Our target is the inducible methylated-DNA--protein-cysteine methyltransferase from Finegoldia.

Here is the target sequence: MRDIYKSKIGNILIESDGENITKCEFTDFFVEQGNDEIIEQCKRYLDDYFSGKITGQFDNILIDKSDYTTKILKLVCEIPYGMTATYTDIKEKYEEIFNVKTSARAVGRAIGSNDLMILVPCHRVIGKNNTLTGYKFGIEKKKYLLDLEKNNNLL

And here is the starting antibody Fv, with VH and VL each numbered sequentially: VH: EVQLVQSGAEVKKPGSSVKVSCKASGGSFSKHVISWVRQAPGQGLEWMGGIYLGIRYINYAQKFQGRVTITADESTSTAYMELSSLRSEDTAVYYCARNSLRSRSSKTASWGQGTLVTVSS VL: NFMLTQPHSVSESPGKTVTISCTRSSGNIGSNYVYWYQQRPGSAPTTVIYRDDKRPSGVPDRFSGSIDSSSNSASLTISGLKTEDEADYYCQSAQGQNYQKVFGGGTKLTVL

Structure prediction before any mutation:
Amino acid sequence: MRDIYKSKIGNILIESDGENITKCEFTDFFVEQGNDEIIEQCKRYLDDYFSGKITGQFDNILIDKSDYTTKILKLVCEIPYGMTATYTDIKEKYEEIFNVKTSARAVGRAIGSNDLMILVPCHRVIGKNNTLTGYKFGIEKKKYLLDLEKNNNLL
Amino acid sequence: EVQLVQSGAEVKKPGSSVKVSCKASGGSFSKHVISWVRQAPGQGLEWMGGIYLGIRYINYAQKFQGRVTITADESTSTAYMELSSLRSEDTAVYYCARNSLRSRSSKTASWGQGTLVTVSS
Amino acid sequence: NFMLTQPHSVSESPGKTVTISCTRSSGNIGSNYVYWYQQRPGSAPTTVIYRDDKRPSGVPDRFSGSIDSSSNSASLTISGLKTEDEADYYCQSAQGQNYQKVFGGGTKLTVL
């Protein structure tokens, strides 16, 4: 099932397998609208998020990536609303947990492959000295999401 | 500095189970790996498994797969290791360890004081 | 599955330098971090080297770790030996595919 969520900063494609969200990403494409209960739950979550409500983790997601990429994206999910982490922070957490060497570049590639925008909060991963390095859908969207969360994390 | 305090020594019969606790003081419990390592008398260190609550990751040593269960309770900052179907060869000191070495401000991995489990008939 | 092989024992005089080897039987030593632990009799282990060559706070700089890719091994070097360094030393690494942690057999260091 596929549907479009309209946001202030662009249309978001939502895909579901009937139990989990499998895609949530900005798109310029038109798609035939379908719906199911999980898509409706995701839309309600996005309504809360874009309205500035402090949101927690959306539970019904499927990260269908390599073992490495899935582990990296799960660590990204630990970054709380209104907070950020660096690529090096994620690299070091991965290495601590799994005792396997990686690099900030490899971490960046894994984060860049995320198909679940907002639900897996890759926009919360930033470069050294709070720089906004890379975002699949443009640095302007990344800044908007970060500013939205910063303005509403004061309580 | 984080301190890891383990439950007291136990004497068990073959075929029974033991559950060792490891309470962490200080720091965020769910943001660190808790590992379990044992040492039989006069022997070396042997890894049993570990848990990272932040992503619900648990890994067991293949040798203990099916006999070991590792859990944790974030609300009490306590990890548990349960070993079932005990044999005399399971007589050992059981250690928990925290493996947070990510930051230069992070002080070190911490080890619990150890828990002696004696398995005898 | 792989093994980490250490010498069973080493000895040296106070003030001298000792090197304890840790040889990986299969896979690349450089692919996974090596950790070194010190254990005095009757005590829990403590970490003396992490991530190949780094010292935790409080560990003297006379302890150093290194990796030698050509021999597929890691080494712990202790210079300026003191009698308090007399302990068992264990290396530890991991397998990248299934994340299994492996300890070396341990090395008893005697300071004569």
């Amino acid at each position: 099932m596929r549907d479009i969520y309209k946001s202030k900063i662009g249309n978001i494609l939502i895909e579901s397998d009937g139990e989990n969200i499998t895609k949530c990403e900005f798109t310029d494409f038109f798609v035939e609208q379908g719906n199911d209960e999980i898509i409706e739950q995701c839309k309600r979550y996005l309504d809360d998020y874009f309205s500035g409500k402090i949101t927690g983790q959306f539970d019904n997601i499927l990260i269908d990536k390599s073992d490495y990429t899935t582990k990296i994206l799960k660590l990204v999910c630990e970054i709380p609303y209104g907070m950020t982490a660096t690529y090096t922070d994620i690299k070091e957490k991965y290495e601590e947990i799994f005792n396997v060497k990686t690099s900030a570049r490899a971490v960046g590639r894994a984060i860049g492959s995320n198909d679940l925008m907002i639900l897996v909060p890759c926009h919360r991963v930033i470069g050294k000295n709070n720089t906004l390095t890379g975002y699949k859908f443009g640095i302007e969207k990344k800044k908007y999401l970060l500013d939205l969360e910063k303005n509403n994390n004061l309580l | 500095e984080v301190q890891l305090v383990q439950s007291g020594a136990e004497v068990k019969k073959p075929g029974s189970s033991v559950k060792v606790s490891c309470k962490a003081s200080g720091g965020s419990f769910s943001k660190h790996v808790i590992s379990w390592v044992r040492q039989a008398p006069g022997q070396g260190l042997e890894w049993m498994g570990g848990i990272y609550l932040g992503i619900r990751y648990i890994n067991y040593a293949q040798k203990f797969q099916g006999r070991v269960t590792i859990t944790a309770d974030e609300s009490t900052s306590t990890a548990y290791m349960e070993l079932s179907s005990l044999r005399s060869e399971d007589t050992a000191v059981y250690y928990c360890a925290r493996n947070s070495l990510r930051s230069r401000s992070s002080k070190t991995a911490s080890w619990g004081q150890g828990t002696l489990v004696t398995v005898s008939s | 599955n792989f093994m980490l092989t250490q010498p069973h024992s080493v000895s040296e005089s106070p003030g001298k330098t000792v090197t304890i080897s840790c040889t990986r039987s299969s896979g690349n030593i450089g692919s996974n971090y090596v950790y070194w632990y010190q254990q005095r009799p009757g005590s829990a282990p403590t970490t003396v080297i992490y991530r190949d060559d780094k010292r935790p706070s409080g560990v003297p700089d006379r302890f150093s770790g290194s990796i030698d890719s050509s021999s597929n091994s890691a080494s712990l070097t202790i210079s300026g030996l003191k009698t308090e360094d007399e302990a068992d030393y264990y290396c530890q690494s991991a397998q990248g595919q299934n994340y299994q942690k492996v300890f070396g057999g341990g090395t008893k260091l005697t300071v004569l």

Every structure and change in binding described here is computed, not measured.

We begin with VH Lys107Tyr, in CDR-H3, where the lysine has no lasting contact with the target. For this mutant, predicted affinity rises relative to the starting design. The tyrosine finds no steady partner either, but VH Arg102 no longer lies against target Lys93. Separating those positive charges may be the benefit, though that would be an indirect effect. We carry the swap forward.

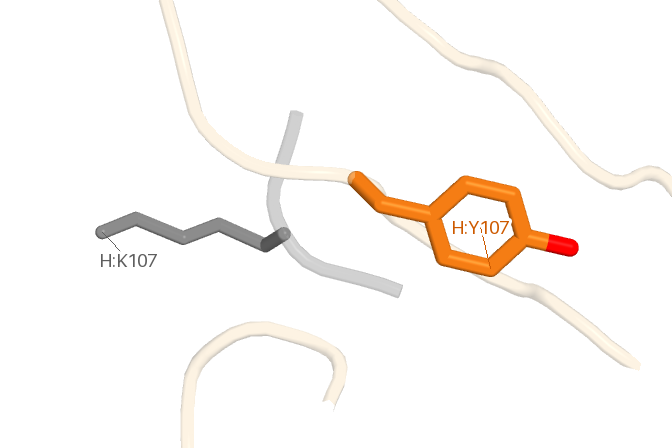
VH Lys107Tyr, with the old side chain gray and the new one orange; target residues are blue in close-ups, but none is near enough to appear here. Here and below, any dashes link polar atoms that lie close in one sampled model; the text goes by what most predictions agree on, which may be fewer bonds.

Next is VH Tyr52Ile, in CDR-H2. The tyrosine hydrogen-bonds to target Glu78 and rests against that residue, Lys93 and Ile97, all in target helices. This mutant's predicted binding is far weaker than that of the best design so far. The isoleucine cannot be placed reliably, so its contacts are unknown. It lacks both the ring and the hydroxyl, and either loss could matter.

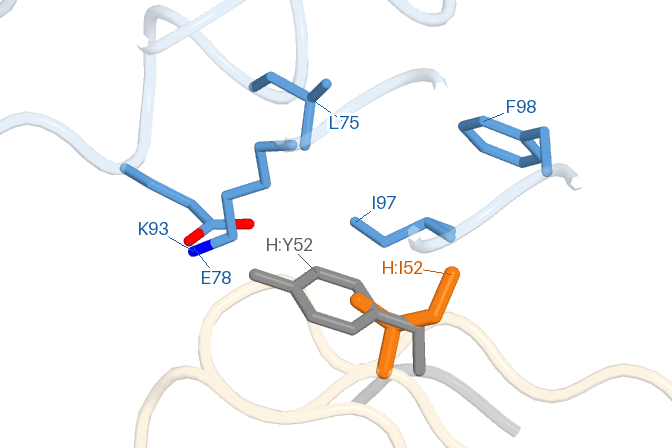
VH Tyr52Ile, with target Leu75, Glu78, Lys93, Ile97 and Phe98.

In CDR-L3, VL Tyr99Leu replaces a tyrosine that hydrogen-bonds to target Asp67 and lies against target Lys71, Phe98 and Val100. The swap is predicted to hurt binding badly. Leucine keeps only the Phe98 contact, and VL Tyr33 and VL Gln92 lose their hydrogen bonds to target Asn99. A hydrophobic side chain alone is apparently insufficient without tyrosine's reach and polar tip.

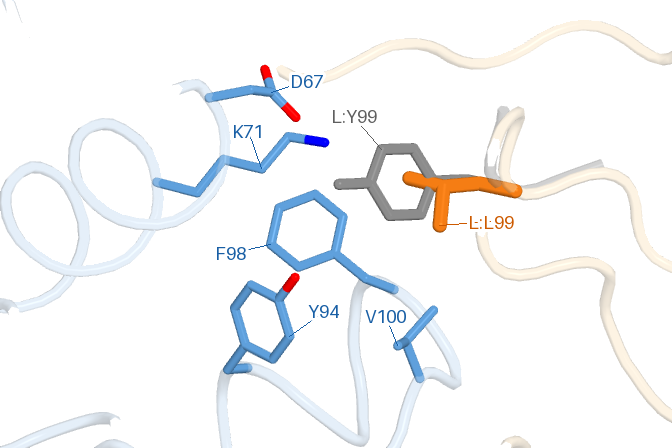
VL Tyr99Leu, with target Asp67, Lys71, Tyr94, Phe98 and Val100.

Now take VL Arg51His, in CDR-L2. The arginine forms a salt bridge with target Glu95 and leans on target Glu92, hydrogen-bonding to its backbone. In the model, this swap seems unfavorable to binding. Histidine only grazes Glu95, and the backbone bond between VL Ser31 and target Lys101 disappears. A shorter, mostly neutral side chain is probably a poor match for this acidic patch.

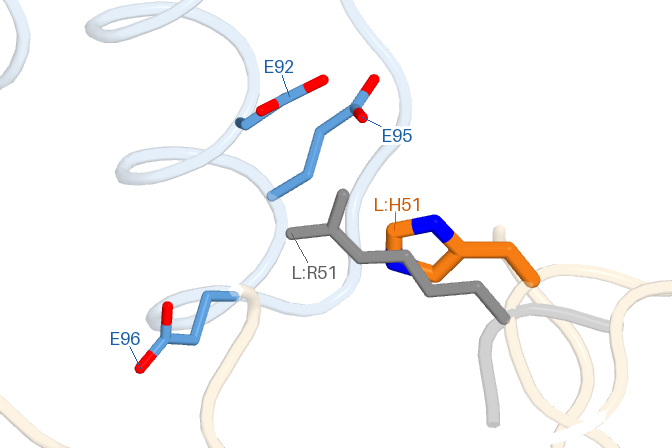
VL Arg51His, with target Glu92, Glu95 and Glu96.

VH Tyr52Ile + VH Ser100Asn combines two swaps. The tyrosine, again, touches target Glu78, Lys93 and Ile97, while the CDR-H3 serine just brushes target Glu96. Predicted affinity falls far below that of the best design so far. Neither new residue has a dependable modelled position. Tyr52Ile was already costly alone and could explain the result, so we can say little about the asparagine except that it offers no rescue.

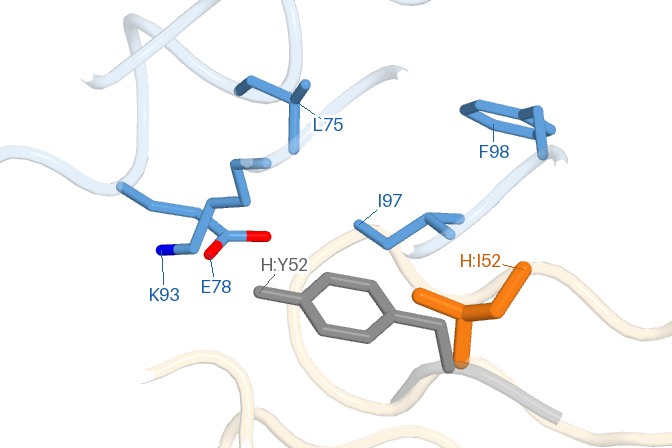
The VH Tyr52Ile swap of this pair, with target Leu75, Glu78, Lys93, Ile97 and Phe98.

VH Ile55Asp puts a charge in CDR-H2, where isoleucine sits against target Lys74, Leu75 and Glu78. Here computed binding is weaker than for the best design so far. Aspartate makes a salt bridge with Lys74 but gives up the other two residues. A few contacts appear elsewhere, while VL loses hydrogen bonds to target Asn99 and Lys101. The salt bridge probably cannot repay the lost hydrophobic packing, especially with acidic Glu78 nearby.

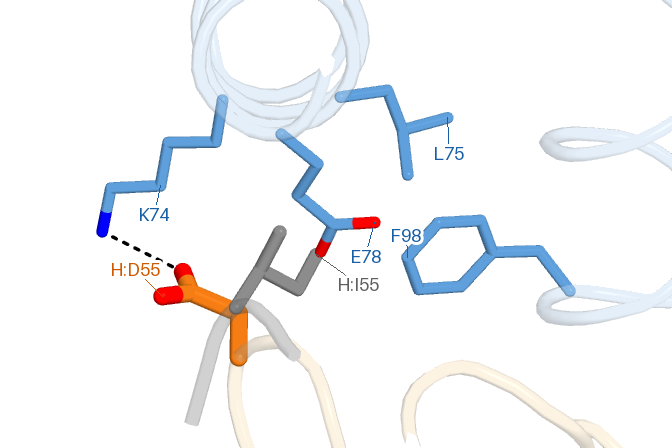
VH Ile55Asp, with target Lys74, Leu75, Glu78 and Phe98.

Over in CDR-L1, VL Asn32Arg changes a residue that hydrogen-bonds to the backbone of target Asn99. By the calculation, it hurts binding greatly. Arginine lies against target Val100 instead of making that bond, and the backbone link from VL Ser31 to target Lys101 also goes. The compact asparagine may be what lets this loop settle along the target's main chain.

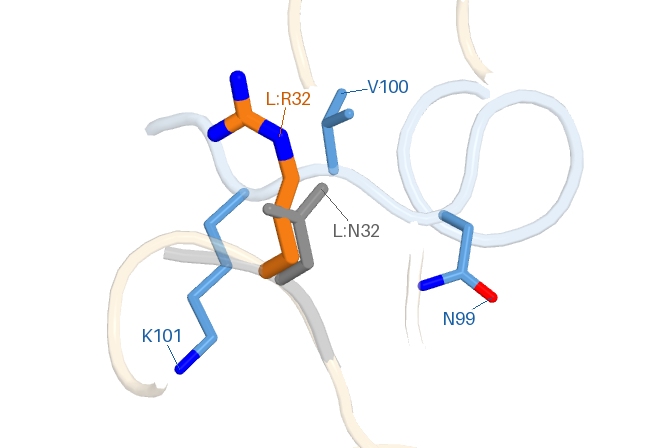
VL Asn32Arg, with target Asn99, Val100 and Lys101.

In the same loop, VL Tyr35Ser replaces a ring that has only glancing contact with target Asn99. Placed in the best design so far, it looks unfavorable to predicted binding. Serine has no stable target contact, and VL Gln92 loses its hydrogen bond to that asparagine. The ring may mainly support its neighbors, since its own contact explains little.

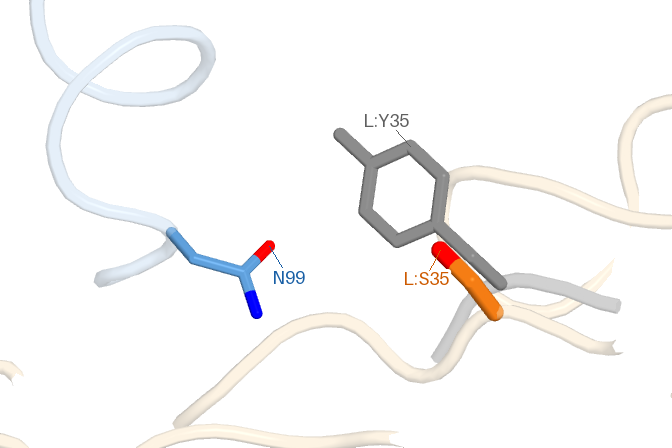
VL Tyr35Ser, with target Asn99.

VL Gln92Leu changes that CDR-L3 glutamine itself, a hydrogen-bond partner of target Asn99. For this mutant, expected affinity falls. Leucine's side chain cannot make the bond and finds no lasting contact in its place. The cost could come from the missing bond or from putting a nonpolar group in polar surroundings.

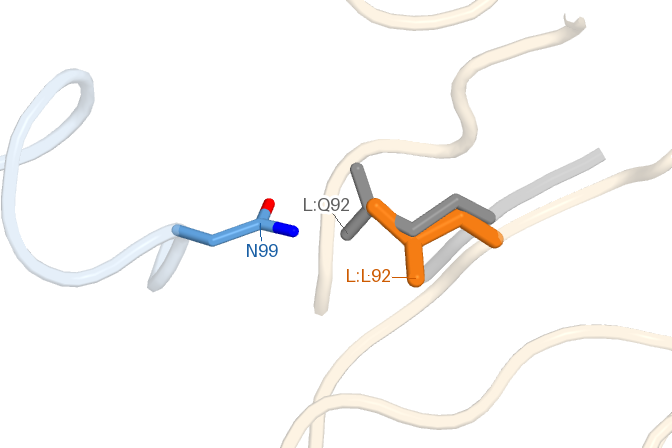
VL Gln92Leu, with target Asn99.

VH Lys31Asn + VL Lys101Pro alters both chains. The VH lysine, in CDR-H1, hydrogen-bonds to the backbone of target Glu78 and, through its own backbone, to target Lys93. The VL lysine, in CDR-L3, skims target Ile97 and Asn99. This mutant's modelled binding is much weaker than that of the best design so far. Asparagine keeps only the Lys93 bond, and proline makes no steady contact. VH Ile55 gains a backbone bond to target Glu78, but VH Tyr57, VL Arg51 and VL Gln92 each lose a contact. Proline might distort its loop, though we cannot divide the blame between the swaps.

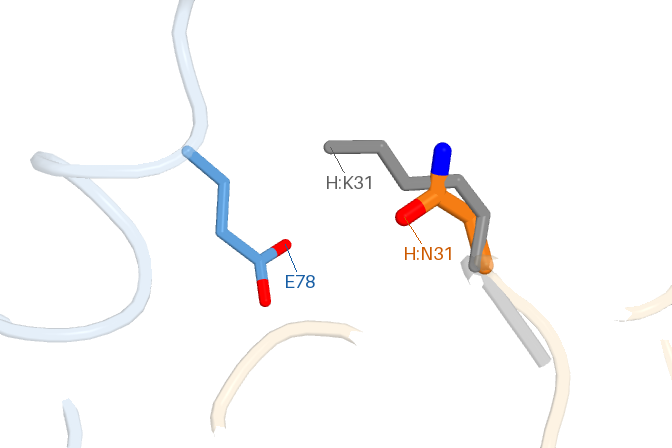
The VH Lys31Asn swap of this pair, with target Glu78.

With VL Ala94Lys, we lengthen a CDR-L3 side chain that nestles against target Asn99. This is predicted to hurt binding severely. Lysine touches target Phe98 and Asn99 and bonds to the Phe98 backbone, and VL Tyr35 now rests on Asn99 too. However, VL Ser31, Asn32 and Tyr33 all lose hydrogen bonds to that target loop. The added bulk probably dislodges CDR-L1, at a cost greater than the local gain.

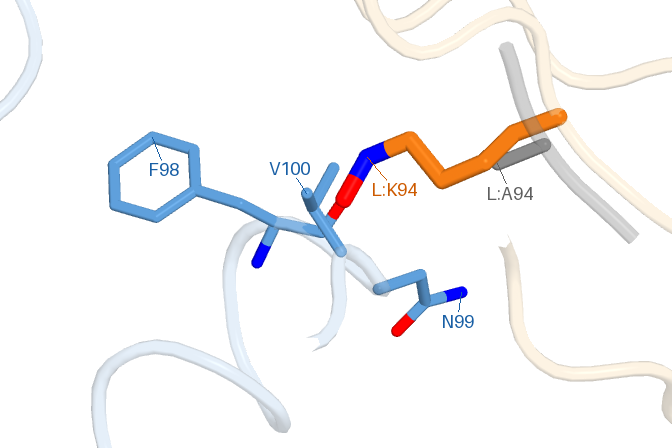
VL Ala94Lys, with target Phe98, Asn99 and Val100.

VH Lys31Arg returns us to the lysine that bonds with target Glu78 and Lys93. The swap seems inconsequential for predicted binding, so lysine stays. Arginine preserves both hydrogen bonds and adds packing and a salt bridge with Glu78. The contacts do not explain why that brings no gain, although exposed salt bridges often contribute little.

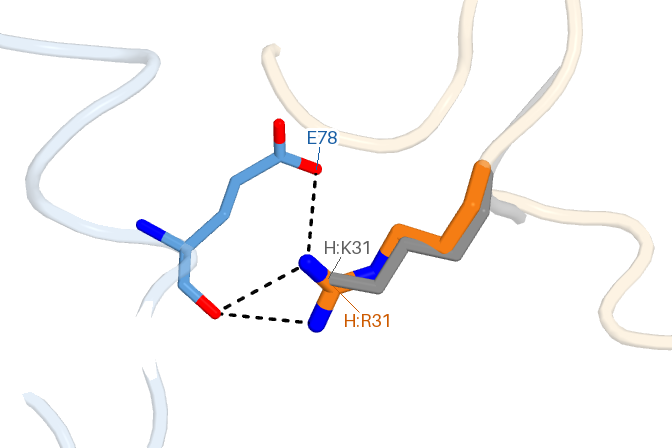
VH Lys31Arg, with target Glu78.

Now consider VL Ser31Asn, in CDR-L1, where serine pairs backbone to backbone with target Lys101. Predicted affinity stays about level with the best design so far, and the swap is not kept. Asparagine makes the same bond, which plausibly depends little on the side chain. VL Gln92 loses its bond to target Asn99 without evident cost, so that bond alone may not explain the Gln92Leu result.

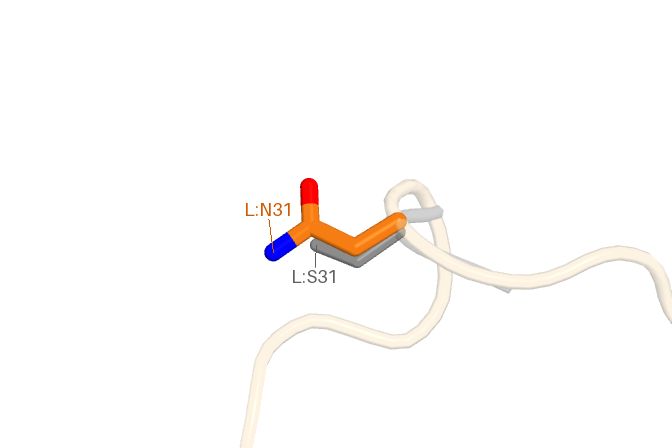
VL Ser31Asn, with no target residue near enough to be drawn.

VL Gly96Ser adds a small side chain in CDR-L3, where glycine scarcely reaches target Val100. This mutant's computed binding is stronger than that of the best design so far. Serine fits against Val100, and VH Ile55 picks up target Phe98, although the VL Gln92 bond to target Asn99 is lost. Closer packing is the likely benefit. We keep this swap alongside VH Lys107Tyr.

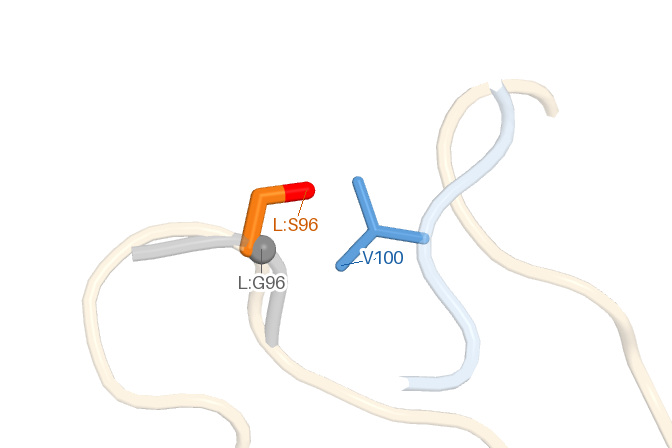
VL Gly96Ser, with target Val100.

VH Tyr52Thr exchanges one hydroxyl-bearing residue for another at the position touching target Glu78, Lys93 and Ile97. The prediction is that it hurts binding a great deal, so tyrosine stays. Threonine reaches only Ile97, and VH Lys31 loses its bond to Lys93. New contacts from VH Ile55 to target Ile97, and from VH Asn99 and VH Leu101 to target Glu96, do not compensate. As with isoleucine, a short, branched side chain seems unable to span this site.

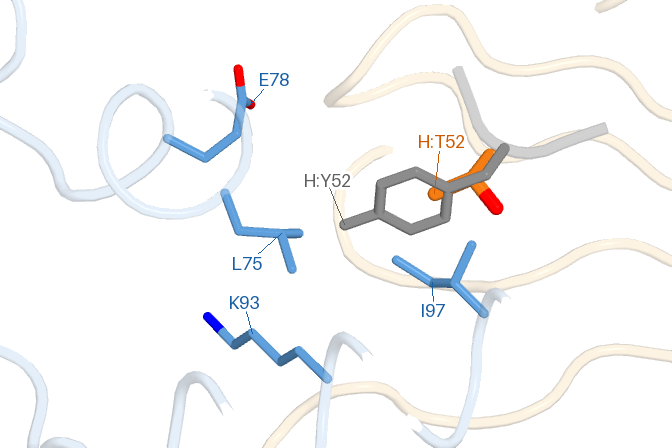
VH Tyr52Thr, with target Leu75, Glu78, Lys93 and Ile97.

In VH Leu53Pro + VL Ser31Arg, the CDR-H2 leucine has no regular target contact, while the serine has its backbone bond to target Lys101. Together the swaps appear favorable to predicted binding, and both are kept. Proline likewise has no steady partner, and arginine retains the backbone bond. VH Lys31 gains packing against target Glu78, while VH Ile55 loses target Phe98. These contacts do not clearly explain the improvement. Proline might stiffen its loop, but neither swap is tested alone.

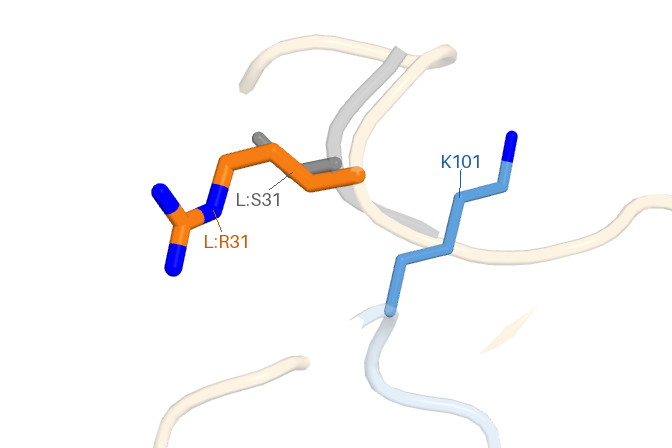
The VL Ser31Arg swap of this pair, with target Lys101.

The best design overall is therefore VH Leu53Pro + VH Lys107Tyr + VL Ser31Arg + VL Gly96Ser. It is predicted to bind far better than the start, and its interface is modelled with confidence.

Here is its sequence: VH: EVQLVQSGAEVKKPGSSVKVSCKASGGSFSKHVISWVRQAPGQGLEWMGGIYPGIRYINYAQKFQGRVTITADESTSTAYMELSSLRSEDTAVYYCARNSLRSRSSYTASWGQGTLVTVSS VL: NFMLTQPHSVSESPGKTVTISCTRSSGNIGRNYVYWYQQRPGSAPTTVIYRDDKRPSGVPDRFSGSIDSSSNSASLTISGLKTEDEADYYCQSAQSQNYQKVFGGGTKLTVL

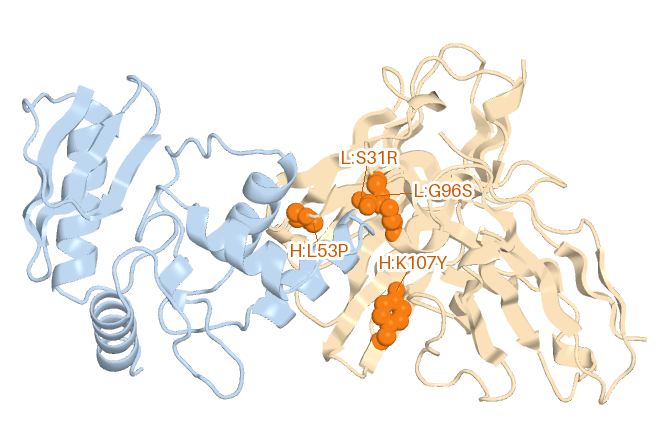
The whole final complex, with the target pale blue, the binder pale orange and side chains that differ from the start as orange spheres.

So what does this target want? Against its helices, the predictions favor tyrosine at VH 52, spanning target Glu78, Lys93 and Ile97, and a hydrophobic residue at VH 55 beside target Leu75. They favor arginine at VL 51, facing target Glu92 and Glu95, and accept lysine or arginine at VH 31. In the final model, VH Val33 and VH Tyr57 also cover target Ile97, and VH Arg104 forms a salt bridge with target Asp89, though no mutant tests those positions.

Around the target loop from Asn99 to Lys101, the predictions favor a close fit: asparagine at VL 32, tyrosine at VL 35, glutamine at VL 92, a small alanine at VL 94 and serine at VL 96, with VL Tyr99 reaching across to target Asp67. VL Tyr33 and VL Asp52, both untested, hold target Lys101, while VL 31 bonds through its backbone and tolerates different side chains. Away from direct contact, tyrosine is favored at VH 107, as is proline at VH 53 when paired with VL Arg31.

The predictions argue against shrinking the interface tyrosines, putting an acid at VH 55, or crowding VL 32 or VL 94 with a long, charged side chain, even when the swap makes new contacts of its own.